Student: The target is a transpeptidase from Alphaproteobacteria: MKKNIIEIFSKSKQLKWMGKIFPCNIGSGGITENKVEGDKCTPRGTYPLREIMYRHDRINKIHTKLKKRRIEKNFKWCDDPKDINYNKFLIGQYKASCENLWRKDNIYDLVVIIGYNDEPVIPYKGSAIFMHSEGSKKSHTKGCISLSVKHLIYIVENIEENTLVKII

The starting design is an 87-residue minibinder: MDPDEWLNSLPEHDKQGLMALFRYVVLELKEKGYSREEAAKEIKEDFKTEEAKELFDLHFKNIDPDKDLDKILELFDKYQEEIWKSL

Here is the predicted structure of the unmutated complex.
Amino acid sequence: MKKNIIEIFSKSKQLKWMGKIFPCNIGSGGITENKVEGDKCTPRGTYPLREIMYRHDRINKIHTKLKKRRIEKNFKWCDDPKDINYNKFLIGQYKASCENLWRKDNIYDLVVIIGYNDEPVIPYKGSAIFMHSEGSKKSHTKGCISLSVKHLIYIVENIEENTLVKII
Amino acid sequence: MDPDEWLNSLPEHDKQGLMALFRYVVLELKEKGYSREEAAKEIKEDFKTEEAKELFDLHFKNIDPDKDLDKILELFDKYQEEIWKSL
Repeated sequence: MKKNIIEIFSKSKQLKWMGKIFPCNIGSGGITENKVEGDKCTPRGTYPLREIMYRHDRINKIHTKLKKRRIEKNFKWCDDPKDINYNKFLIGQYKASCENLWRKDNIYDLVVIIGYNDEPVIPYKGSAIFMHSEGSKKSHTKGCISLSVKHLIYIVENIEENTLVKII
Repeated sequence: MDPDEWLNSLPEHDKQGLMALFRYVVLELKEKGYSREEAAKEIKEDFKTEEAKELFDLHFKNIDPDKDLDKILELFDKYQEEIWKSL
């Protein structure tokens, strides 16, 4: 059993782990080995999982071996490929383009930060690659991996700190 | 110097970032409805601007836009059609 590797099969849109199979969605551009900011593609490869972030007002309690952080209204993620803080978590107002992590919809109710293009960050290579919850509509993402919040909760409650995600 | 020799002489960060920049600017113009020939021409002119010089200085440690512009343009010319087809 490959307990340390979560496998994302882009062709079948399935997450396979520990004998379980969960449906998921990927970027509308499909999978790529040469991701660039804005291409809507999900990056092929094997990556660490950095931490989870969650809406504590929507998910009452979650237990995980990963570092966890409650999302606040001023949490941001910089996606401006020209900026010095590209692909970094930020708090408060910022001059460059950022995603707001506190959303009206439900897609960031639970977010797992995937360590894509983060040590070091390379300009233009893509940003904000997460495993996150689905909203009310099941659809392609802009490059992230999405799955039902129930399945994502199961995953984060059962993973190890050294678990990797492999995108195939 | 061969464009690939120059590219491979750069630190890995600069090498990967430069190729990602090429993909980024090609993607941007392709999505705006440019033909490949129009996009390549526009991008090469954009690389000559003061705005581009500031971005090169910001993002790359071993690329000097005042000295390396011809190498940047030659490398772009070598890869732009392949990049276009891949996007």

Where do they meet?

Tutor: On target loops around Val36, Lys82 and Pro120 to Lys125. The binder's second helix makes most of the contacts, helped by its fourth. All structures and binding effects here are computed estimates, with no experimental test behind them.

Student: What does the binder substitution Leu27→Phe do in the first round?

Tutor: Leu27, on helix 2, rests against target Gly38 and Asp39. The variant underperforms in silico. Phenylalanine also reaches target Val36, but binder Glu31 loses its salt bridge to target Lys40, perhaps because the ring shifts the local fit.

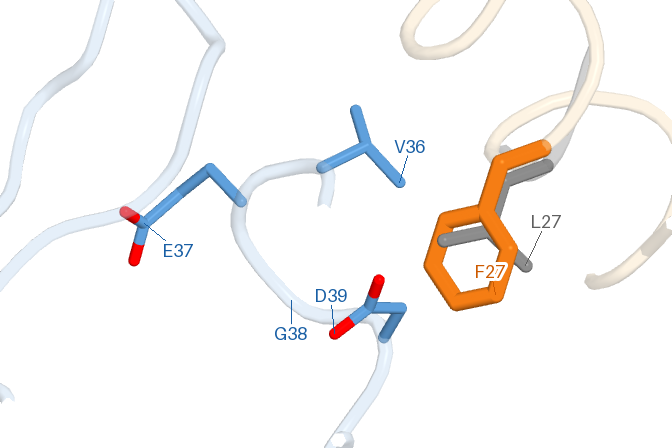
Leu27→Phe, with the old side chain gray, the new one orange and target Val36 to Asp39 blue. Only one of the repeated predictions is pictured each time, with dashes for its possible hydrogen bonds; the text counts only contacts that most of the models share.

Student: And His13→Tyr/Gly17→Leu/Asp66→Glu?

Tutor: On helix 2, His13 hydrogen-bonds to the target's Val121 backbone and contacts its Ile122 and Pro123, while Gly17 only grazes target Ile122 to Tyr124. Asp66 lies in a loop off the interface. This set is predicted to strengthen binding and becomes the baseline. Tyr13 meets target Pro120 and Ile122, and Leu17 covers target Ile122, Pro123 and Tyr124. Burying that nonpolar surface probably helps, though no substitution is isolated here.

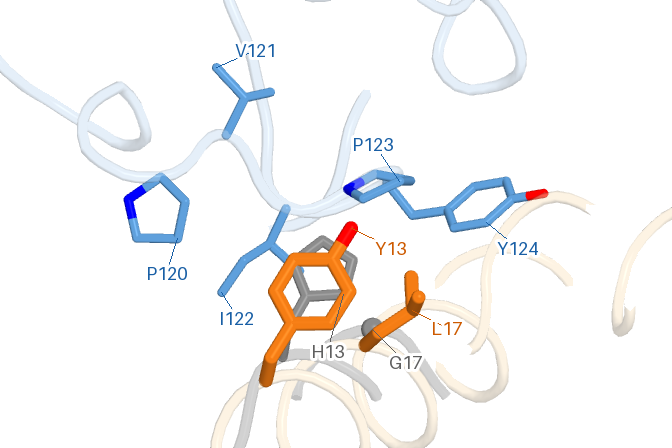
His13→Tyr/Gly17→Leu beside target Pro120 to Tyr124.

Student: What about Tyr13→Arg/Val25→Ala/Leu55→Arg?

Tutor: Tyr13 lies against target Pro120 and Ile122, Val25 has no lasting target contact, and Leu55 brushes target Tyr124. The combination underperforms in silico. Both arginines merely skim the target, so lost tyrosine packing is a plausible cause.

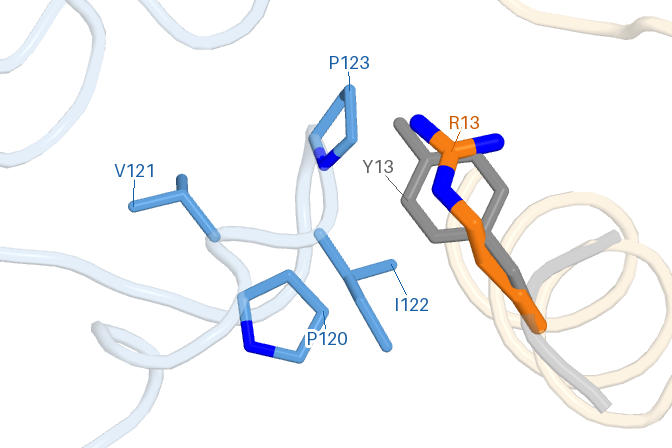
Tyr13→Arg with target Pro120 to Pro123.

Student: How does Phe56→Lys/His59→Tyr/Glu81→Asp fare?

Tutor: Of these, only His59, on helix 4, engages the target, at Lys82, Pro123 and Tyr124. Predicted binding stays about level, and the baseline stands. Tyr59 gives up those contacts and binder Tyr13 leaves target Pro120, so the contacts don't explain the tie.

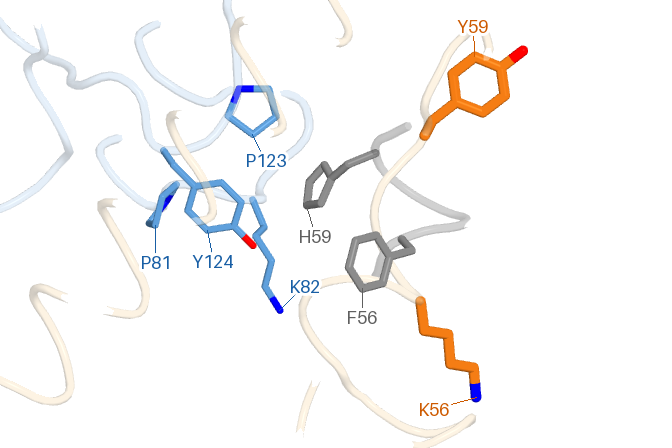
His59→Tyr/Phe56→Lys with target Pro81, Lys82, Pro123 and Tyr124.

Student: And Leu17→Ile/Tyr24→Glu/Glu31→Ala?

Tutor: Leu17 covers target Ile122 to Tyr124, Tyr24 sits among target Val36, Glu37, Pro81 and Tyr124, and Glu31 grazes target Gly38 and Lys40. The trio is predicted to weaken binding sharply. The binder can no longer be placed reliably. Trading a ring for a negative charge near target Glu37 may contribute.

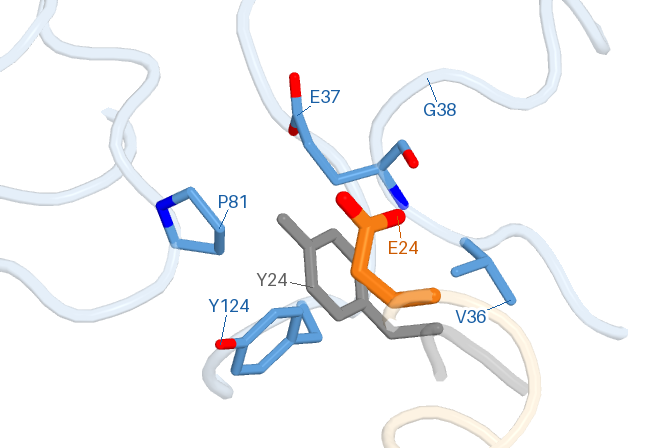
Tyr24→Glu amid target Val36, Glu37, Pro81 and Tyr124.

Student: What does Leu58→Arg do?

Tutor: Leu58, on helix 4, just reaches target Lys82. The variant roughly matches the baseline in silico and is not kept. Arginine finds no stable partner, and binder His59 loses contact with target Tyr124 at little apparent cost.

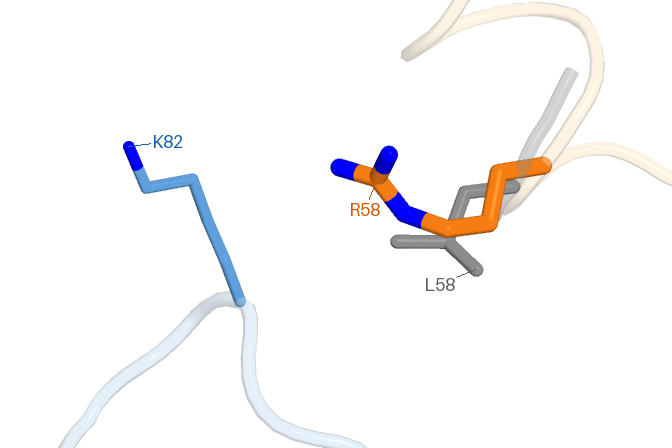
Leu58→Arg beside target Lys82.

Student: What of Leu17→Pro/Leu87→Tyr?

Tutor: Leu17 spans target Ile122 to Tyr124, and the terminal Leu87 brushes target Val36. This pair is predicted to weaken binding. Pro17 retains only target Ile122, Tyr87 stays peripheral, and binder Tyr13 loses its packing. Proline, lacking a backbone hydrogen-bond donor, may distort helix 2.

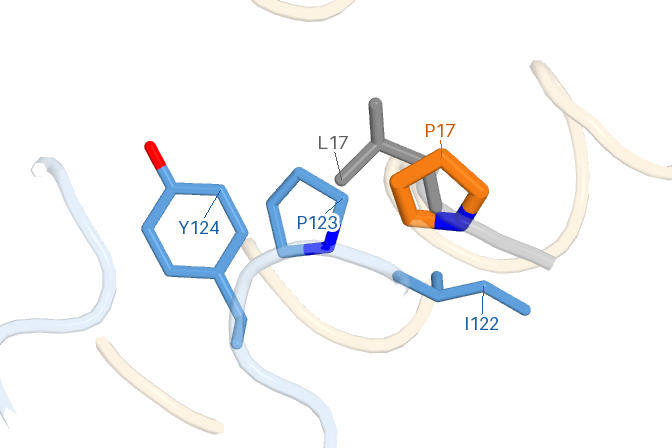
Leu17→Pro with target Ile122, Pro123 and Tyr124.

Student: And Leu21→Gln/Arg23→Ile/Leu58→Tyr?

Tutor: Leu21 contacts target Tyr124, Arg23 lies along target Asn34 and Val36, and Leu58 skims target Lys82. In silico, the variant underperforms by a wide margin. Tyr58 reaches target Ile84, but Ile23 loses target Asn34, and binder Tyr24, Leu27 and His59 shed some packing. Gln21 still meets target Tyr124, though a polar amide may suit that ring poorly.

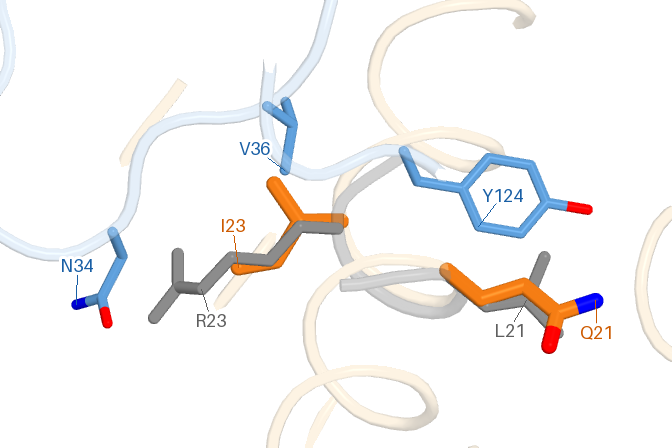
Arg23→Ile/Leu21→Gln near target Asn34, Val36 and Tyr124.

Student: What happens with Leu17→Gln?

Tutor: Leucine lies across target Ile122, Pro123 and Tyr124. Glutamine underperforms it in silico. It misses that tyrosine, and although binder Tyr13, Arg23 and His59 gain hydrogen bonds to the target backbone, His59 also loses packing. Nonpolar coverage seems to matter more here.

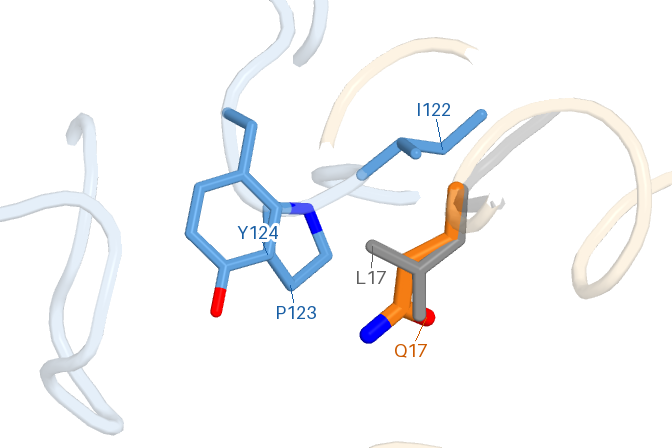
Leu17→Gln against target Ile122 to Tyr124.

Student: And Tyr13→Leu?

Tutor: Tyr13 leans on target Pro120 and Ile122. The substitution is predicted to weaken binding. Leucine keeps both partners, so the contacts leave this unexplained, though a flat ring may fit against proline better.

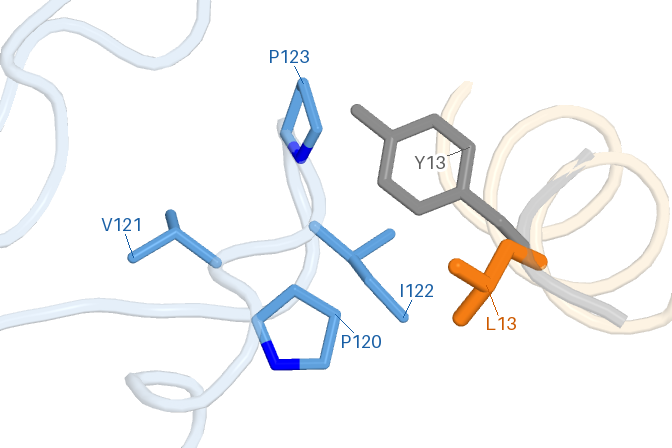
Tyr13→Leu beside target Pro120 to Pro123.

Student: How about Leu17→Met?

Tutor: Leu17 again starts on target Ile122 to Tyr124. Methionine underperforms in silico. Though nonpolar, it too misses target Tyr124, suggesting that leucine's shape counts alongside its hydrophobicity.

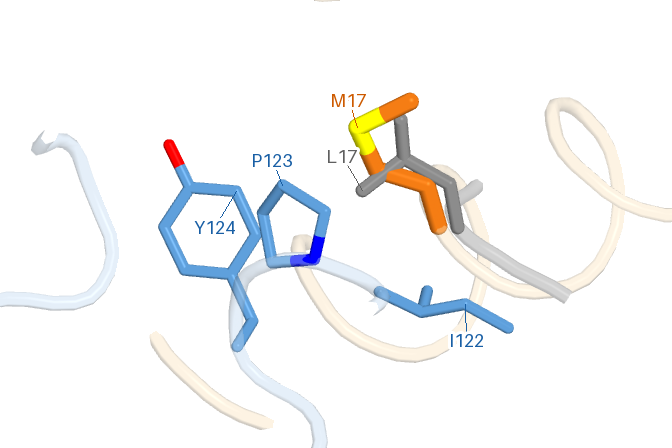
Leu17→Met with target Ile122 to Tyr124.

Student: What comes of Leu17→Pro/Ala20→Leu/Leu55→Trp?

Tutor: Leu17 holds that same patch, Ala20 nestles against target Tyr124 and Lys125, and Leu55 grazes that tyrosine. Binding is predicted to weaken greatly. Leu20 keeps alanine's partners and Trp55 meets target Lys82, but Pro17 holds only target Pro123. The binder also loses Tyr13's packing and Gln16's hydrogen bond, so proline and added bulk may together unsettle helix 2.

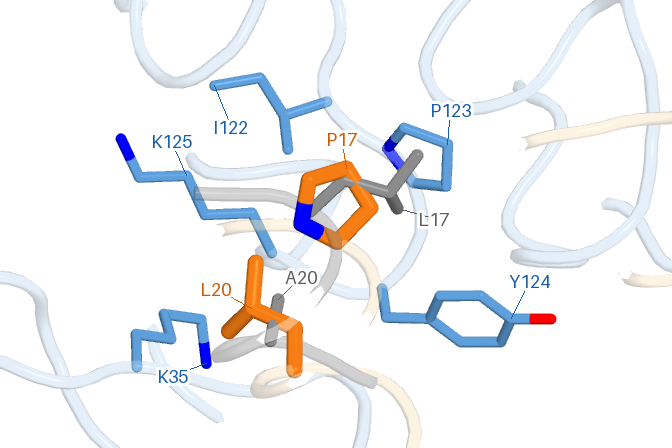
Ala20→Leu/Leu17→Pro near target Lys35 and Ile122 to Lys125.

Student: And Ala20→Lys/Arg23→Asn?

Tutor: Ala20 faces target Tyr124 and Lys125, while Arg23 meets target Asn34 and Val36. The pair underperforms severely in silico, and no trustworthy arrangement emerges. Lysine may crowd the site or repel target Lys125, and asparagine lacks arginine's reach.

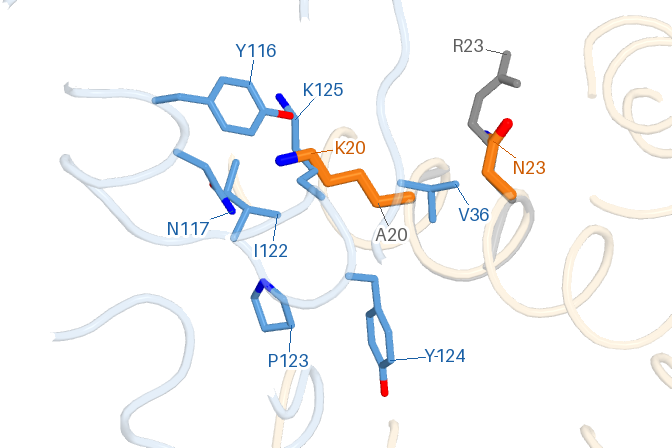
Ala20→Lys/Arg23→Asn, laid onto the baseline's pose, with target Val36, Tyr116, Asn117 and Ile122 to Lys125.

Student: What about Asp68→Asn/Tyr79→Arg?

Tutor: Both sit on helix 5, without persistent target contact. The variant outperforms the baseline in silico and replaces it. Neither new residue engages the target, but binder Arg23 and His59 gain hydrogen bonds to the backbones of target Asn34 and Lys82, respectively. The effect is presumably indirect.

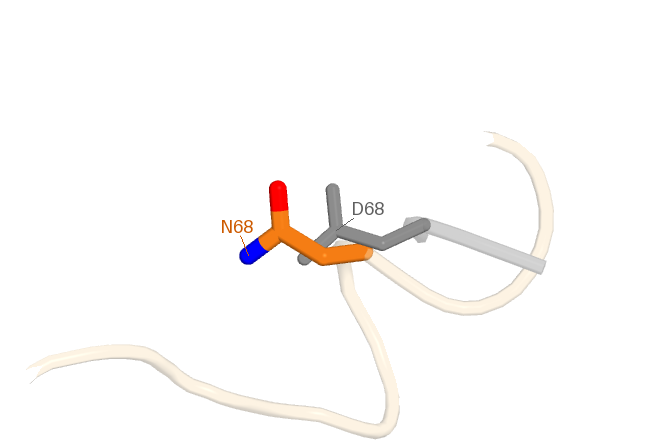
Asp68→Asn, with no target residue near enough to draw.

Student: How does Tyr24→Arg fare?

Tutor: Tyr24 links all three target loops through their Val36, Glu37, Pro81 and Tyr124. Arginine is predicted to weaken binding drastically. It keeps target Val36 and Tyr124 and hydrogen-bonds to the target's Glu37 backbone, but loses its Pro81. That bond apparently cannot replace a broad aromatic face.

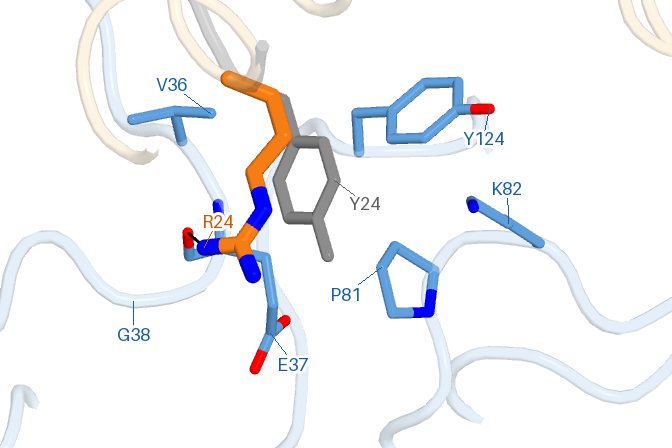
Tyr24→Arg among target Val36, Glu37, Pro81 and Tyr124.

Student: And Gln16→Phe/Leu21→Ile/His59→Ile?

Tutor: Gln16 touches target Ile122 and hydrogen-bonds to target Lys125. Leu21 meets target Tyr124, and His59 hydrogen-bonds to that tyrosine and the target's Lys82 backbone. This round underperforms heavily in silico. Ile21 keeps its partner, but Phe16 and Ile59 make only glancing contact, and binder Leu17 slips off target Tyr124. Removing the hydrogen-bonding side chains probably contributes.

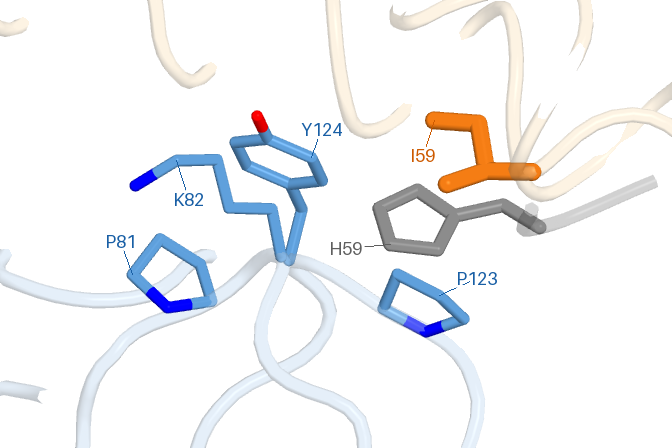
His59→Ile with target Pro81, Lys82, Pro123 and Tyr124.

Student: What does Phe56→Arg do?

Tutor: Phe56, on helix 4, has no regular partner on the target. The substitution is predicted to strengthen binding and is carried forward. Arginine has no such partner either, so direct contacts don't account for the gain.

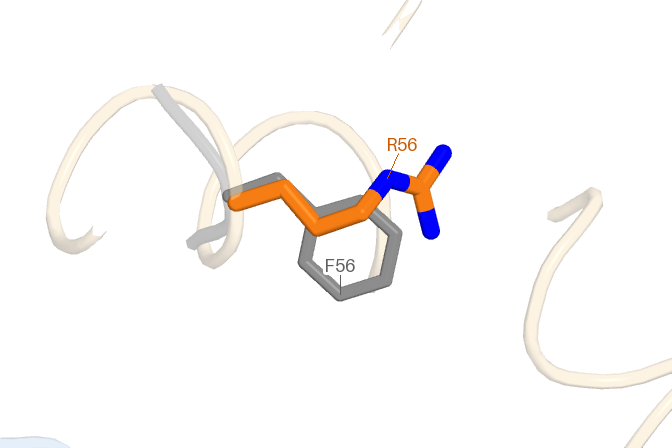
Phe56→Arg, with no target residue close enough to show.

Student: Which design comes out best overall?

Tutor: The one carrying His13→Tyr/Gly17→Leu/Phe56→Arg/Asp66→Glu/Asp68→Asn/Tyr79→Arg. It far outperforms the start in silico, with a confidently modelled interface. Its sequence is: MDPDEWLNSLPEYDKQLLMALFRYVVLELKEKGYSREEAAKEIKEDFKTEEAKELRDLHFKNIDPEKNLDKILELFDKRQEEIWKSL

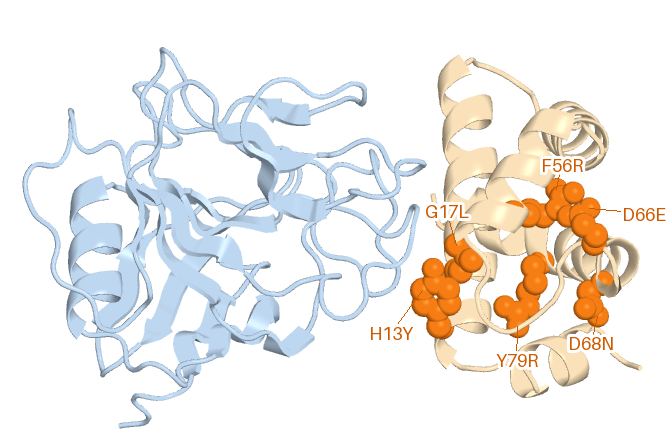
The final complex, with the target pale blue, the binder pale orange and side chains that differ from the start as orange spheres.

Student: So what does this target want from a binder?

Tutor: The predictions favor a helix that fits nonpolar side chains closely against the target's loops. Single substitutions support aromatic Tyr13 on target Pro120 and Ile122, Leu17 reaching target Tyr124, Leu27 rather than phenylalanine and, most strongly, Tyr24 between the loops.

Combined substitutions suggest, less firmly, keeping the binder's small Ala20, nonpolar Leu21 and hydrogen-bonding Gln16 and Arg23. Its His59 adds polar contacts, though one variant does about as well without it. Changes off the interface can also help. The predictions disfavor proline in helix 2, charged replacements for its tyrosines and, tentatively, bulk at position 20.